Client: The target is the archaeal transcription factor Pcc1: MSSAPEAPKVRCTLRIEFPSNEEATRVHRAVELDNQGYVSTKVEGDAILAEIEASSLNSLLHTLDDLLSCTTLAEKIVTKKN

The starting nanobody, numbered sequentially along its chain, is: QVQLVESGGGLVQAGGSLRLSCAASGSVDINVLQGWYRQAPGKQRELVATISMFEKTNYADSVKGRFTISRDNAKNTVYLQMNSLKPEDTAVYYCRHFILEYGEIKFYWGQGTQVTVSS

Consultant: All structures and outcomes here come from computation, not from laboratory measurement.

Client: What does Phe54→Gly do in the binder's CDR2?

Consultant: It gives a predicted loss, so the start remains the running best. Neither version has a reliable placement on the target, so contacts cannot explain why.

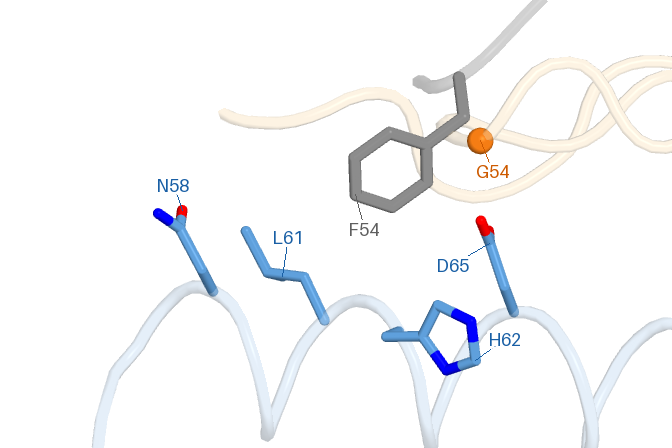
Phe54→Gly, with the old side chain in gray, the new residue in orange, and target Asn58, Leu61, His62 and Asp65 in blue. The close-ups each come from a single predicted structure, whose polar contacts are dashed; a bond that most other predictions lack is treated as absent in the text.

Client: And Leu33→Phe in CDR1?

Consultant: The prediction is essentially unchanged, and leucine stays. With either side chain, the binder's position remains uncertain.

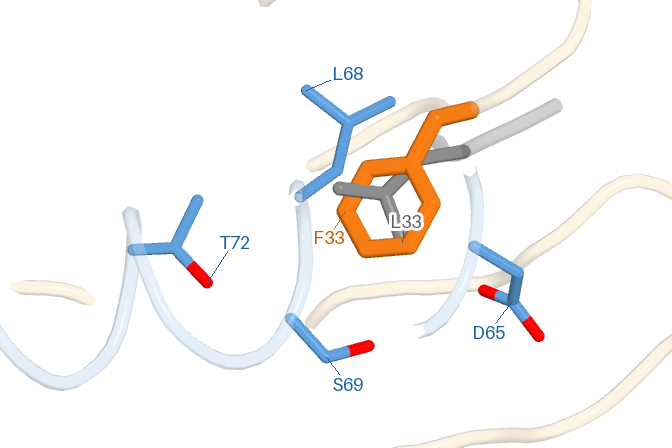
Leu33→Phe with target Asp65, Leu68, Ser69 and Thr72.

Client: What about Lys56→Arg/Phe107→Gln?

Consultant: That is a predicted gain and becomes the running best. The binder now has a credible pose. In CDR2, Arg56 forms salt bridges with target Asp65 and Asp66 and a hydrogen bond with Ser69, suiting this acidic stretch of helix. In CDR3, Gln107 hydrogen-bonds to the backbone of target Arg15, which a phenylalanine side chain cannot do. The changes arrive together, so neither gets sole credit.

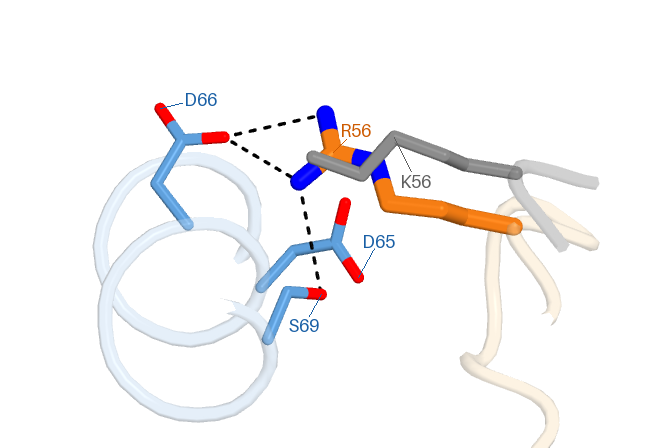
Lys56→Arg with target Asp65, Asp66 and Ser69.

Client: How does Ser52→Lys/Gly103→Tyr fare?

Consultant: The predicted loss is large, and both changes are dropped. In the running best, CDR2's Ser52 hydrogen-bonds to target Asp65, while CDR3's Gly103 pairs backbone to backbone with target Thr13. The new design has no dependable pose. Either larger side chain may crowd a close contact, but their effects cannot be separated.

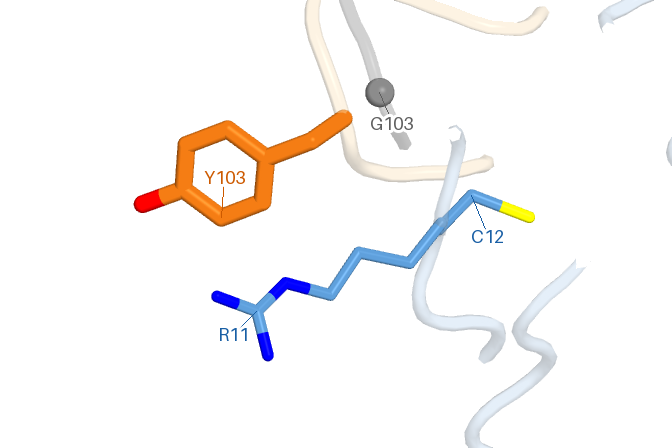
Gly103→Tyr with target Arg11 and Cys12.

Client: What happens with Phe98→Thr/Glu104→Thr in CDR3?

Consultant: Another large predicted loss leaves the running best in place. Binder Phe98 rests against target Leu14 and Leu68, whereas Glu104 only grazes target Cys12 and Thr13. After the changes, no clear placement remains. Removing a ring from a hydrophobic patch is a plausible cause, though the change at 104 may contribute.

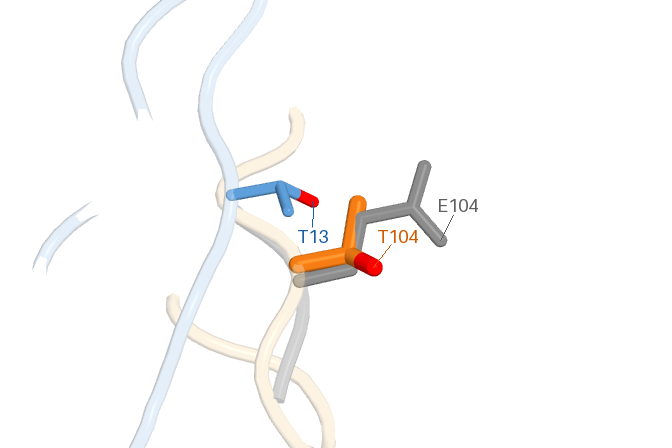
Glu104→Thr near target Thr13, with the variant laid onto the earlier design's pose.

Client: And Phe54→Asp?

Consultant: It comes out as a predicted loss and is not kept. Binder Phe54 lies against target Leu61, His62 and Asp65, and with aspartate the pose becomes uncertain. Losing the ring's packing surface probably hurts, as may placing a negative charge beside target Asp65.

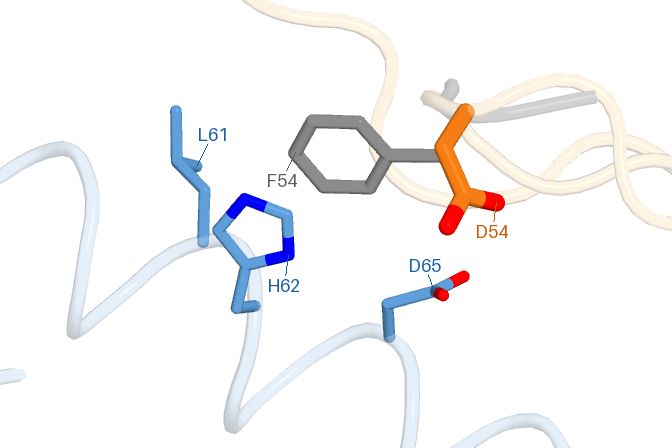
Phe54→Asp laid onto the earlier design's pose, with target Leu61, His62 and Asp65.

Client: What about Phe54→Leu/Ile105→Leu?

Consultant: This pair also brings a predicted loss, so the running best stands. Binder Leu54 still touches target His62 and Asp65 but misses Leu61. In CDR3, Leu105 keeps isoleucine's backbone bond to target Thr13 and its contacts with Leu14 and Leu64, and adds Leu68. Elsewhere, binder Leu47 gains contact with target Lys76, while binder Phe98 loses target Leu14. The lost packing may outweigh the new, but either change could be responsible.

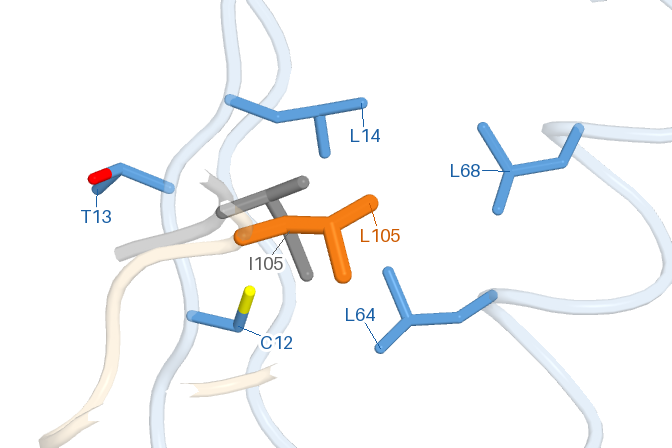
Ile105→Leu with target Thr13, Leu14, Leu64 and Leu68.

Client: What does Ile105→Val do?

Consultant: It yields a predicted gain and joins the running best. Valine retains the backbone bond to target Thr13 and the packing against Leu14 and Leu64, so its own contacts do not explain the result. It may fit this strand pairing with less bulk. Binder Lys64 also no longer sits close to target Lys76, possibly easing repulsion.

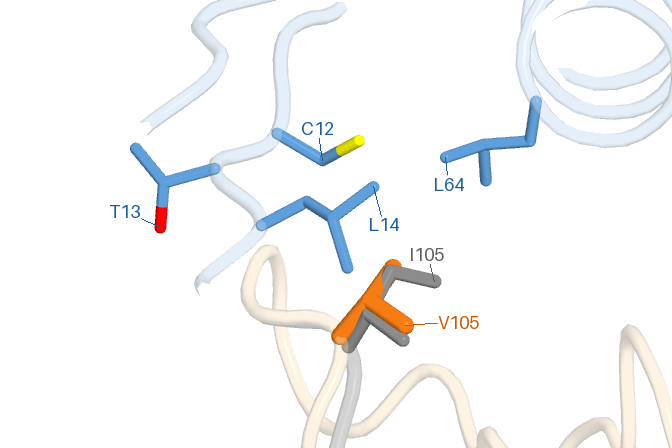
Ile105→Val with target Cys12, Thr13, Leu14 and Leu64.

Client: And Glu104→Thr by itself?

Consultant: A predicted loss, so glutamate stays. The pose shifts, and binder residue 104 goes from brushing target Cys12 and Thr13 to lying against Arg15 and Glu17. Binder Gly103 and Val105 gain backbone bonds with target Arg15, and Val105 meets target Ile16. However, binder Ile30, Tyr37 and Tyr59 lose their respective contacts with target Leu61, Glu75 and Lys76. CDR3 seems to slide along the target strand at the expense of the helical contacts.

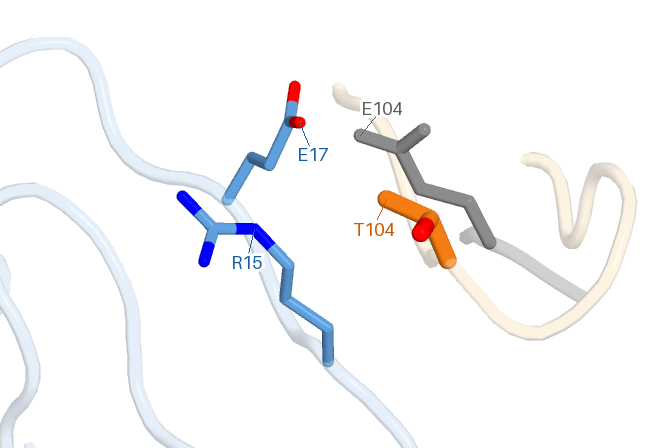
Glu104→Thr with target Arg15 and Glu17, the old binder laid onto the new pose.

Client: How about Ser52→Glu?

Consultant: The result is a predicted loss, and serine is retained. Its hydrogen bond to target Asp65 gives way to a glutamate pressed against that same acid. Glu52 does bond to target Ser69, and the backbone of binder Met53 to target Asp65, but binder Arg56 loses both salt bridges. Charge repulsion and extra bulk probably outweigh the new bonds.

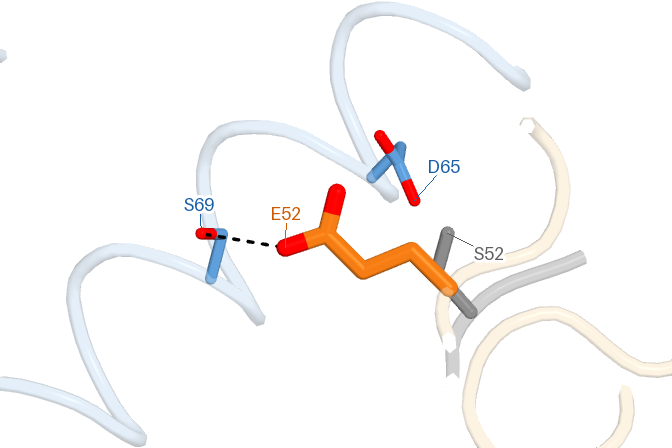
Ser52→Glu with target Asp65 and Ser69.

Client: What comes of Gln107→Lys?

Consultant: A large predicted loss rules it out. In the running best, Gln107 only lightly touches target Arg15, Ile16 and Glu17, and lysine finds no lasting partner. The binder shifts, breaking the hydrogen bonds from its Tyr37 and Tyr59 to target Glu75 and Lys76, and the salt bridge from its Asp61 to target Lys80. Even a lightly engaged residue may therefore help set the pose.

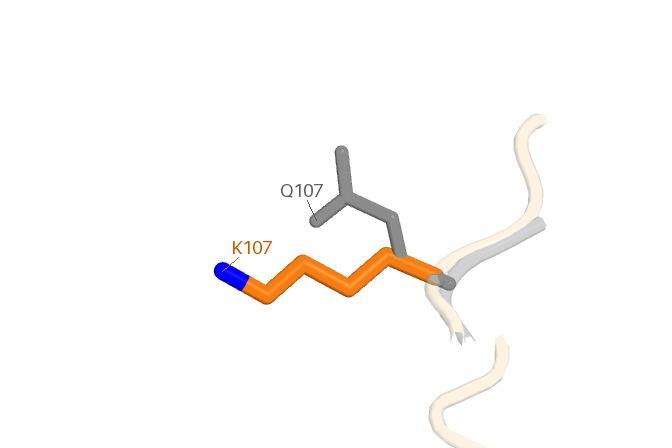
Gln107→Lys, with the old binder laid onto the new pose and no target residue near enough to draw.

Client: What does Phe98→Thr/Glu104→Thr do now that the binder carries Val105?

Consultant: It is a predicted loss again, though not a large one, and is set aside. Binder Phe98 covers target Leu14, Ile16 and Leu68, while Thr98 scarcely reaches Leu68. Binder residue 104 skims target Cys12 and Thr13 either way. Reduced hydrophobic packing probably matters, but Glu104→Thr is unfavorable alone, so the cost at position 98 is not isolated.

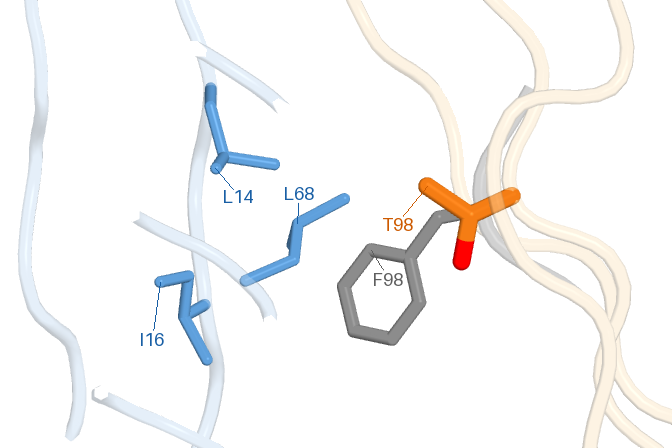
Phe98→Thr with target Leu14, Ile16 and Leu68.

Client: And Asn58→Ile in CDR2?

Consultant: This design shows a predicted gain and becomes the running best. Asparagine has no consistent target contact, whereas isoleucine nestles against target Ser69, Thr72 and Leu73. A branched hydrophobic side chain appears to cover helix surface that asparagine leaves unused. Binder Asp61 also gains a salt bridge with target Lys76.

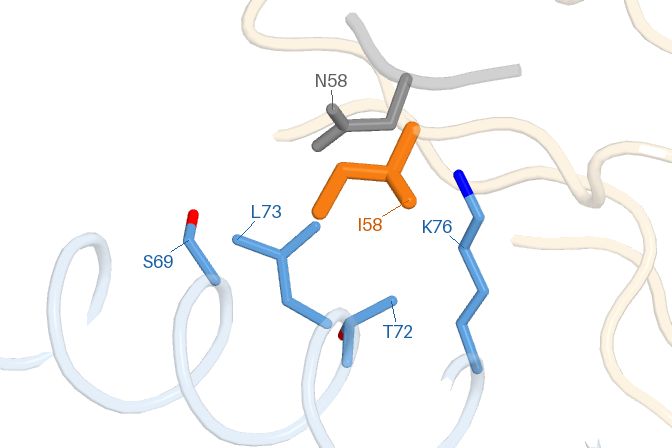
Asn58→Ile with target Ser69, Thr72, Leu73 and Lys76.

Client: How does Gln107→Lys fare on this background?

Consultant: Once more the predicted loss is large, and glutamine stays. Here Gln107 sits against target Glu17, hydrogen-bonding to both its backbone and its side chain. With lysine, the binder has no trustworthy placement. An opposite charge might look attractive, but glutamine's amide can both donate and accept hydrogen bonds, which probably suits this strand better.

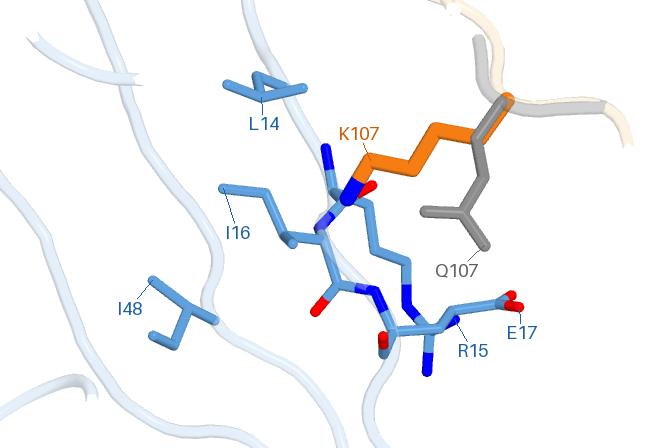
Gln107→Lys laid onto the earlier design's pose, with target Leu14, Arg15, Ile16 and Glu17.

Client: What about Arg56→Tyr?

Consultant: The prediction stays about level, so the running best keeps arginine. Tyrosine preserves the packing against target Ser69 but gives up the hydrogen bond to it and the salt bridges to Asp65 and Asp66. Those polar contacts appear dispensable here, perhaps because exposed salt bridges compete with water.

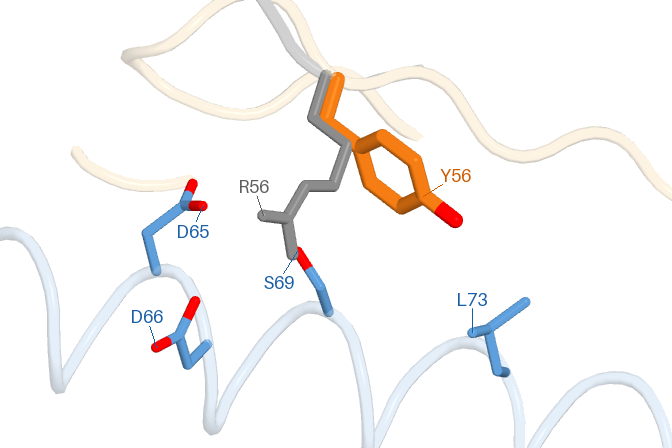
Arg56→Tyr with target Asp65, Asp66, Ser69 and Leu73.

Client: And Leu33→Tyr?

Consultant: That brings a predicted gain and is carried forward. Leucine touches only target Leu68. Tyrosine keeps that contact, extends to target Ser69 and hydrogen-bonds to Thr72, while binder Arg45 gains contact with target Pro19. The hydroxyl may be what counts, since phenylalanine makes little difference, although that comparison comes from the poorly placed starting design.

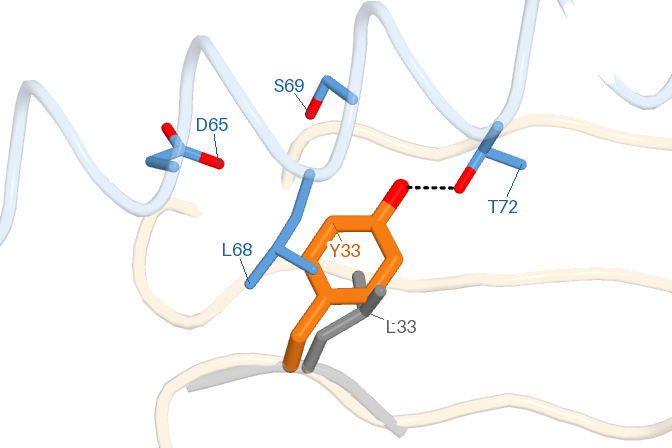
Leu33→Tyr with target Asp65, Leu68, Ser69 and Thr72.

Client: Which design is best overall?

Consultant: The one carrying Leu33→Tyr/Lys56→Arg/Asn58→Ile/Ile105→Val/Phe107→Gln, a large predicted gain over the start with a confidently modelled interface. Its sequence is: QVQLVESGGGLVQAGGSLRLSCAASGSVDINVYQGWYRQAPGKQRELVATISMFERTIYADSVKGRFTISRDNAKNTVYLQMNSLKPEDTAVYYCRHFILEYGEVKQYWGQGTQVTVSS

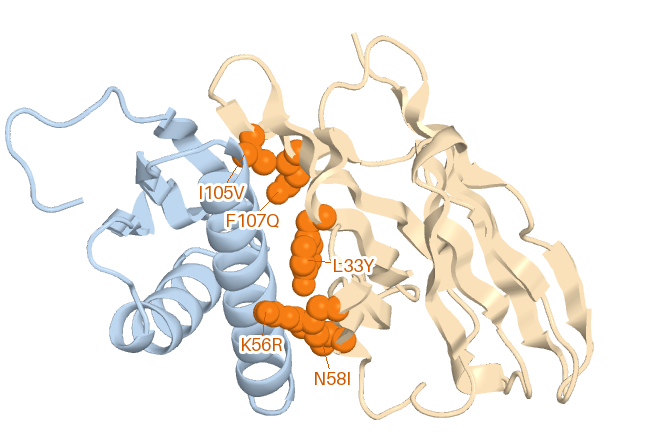
The whole final complex, with the target in pale blue, the binder in pale orange and side chains that differ from the start as orange spheres.

Client: So what does Pcc1 want from a binder?

Consultant: The predictions favor engaging its strand and helical surface together. Along the strand, they favor binder Gly103 and a compact Val105 pairing with the backbone of target Thr13, and an amide at 107 bonding to target Glu17. A large hydrophobic side chain, Phe98, spans target Leu14, Ile16 and Leu68.

On the helical side, they favor an aromatic ring at binder 54 against target Leu61 and His62, and a small hydrogen-bonding residue at binder 52 beside target Asp65. Binder Tyr33 reaches target Thr72, and the hydrophobic Ile58 covers target Ser69, Thr72 and Leu73. Binder position 56 accepts arginine or tyrosine, while framework Tyr37 and Asp61 add polar contacts with target Glu75 and Lys76.

In the binder, the predictions disfavor acids at 52 or 54, glycine at 54, lysine at 107 and threonine at 104. Shrinking 98 or enlarging 103 also looks risky, though that evidence comes only from paired changes.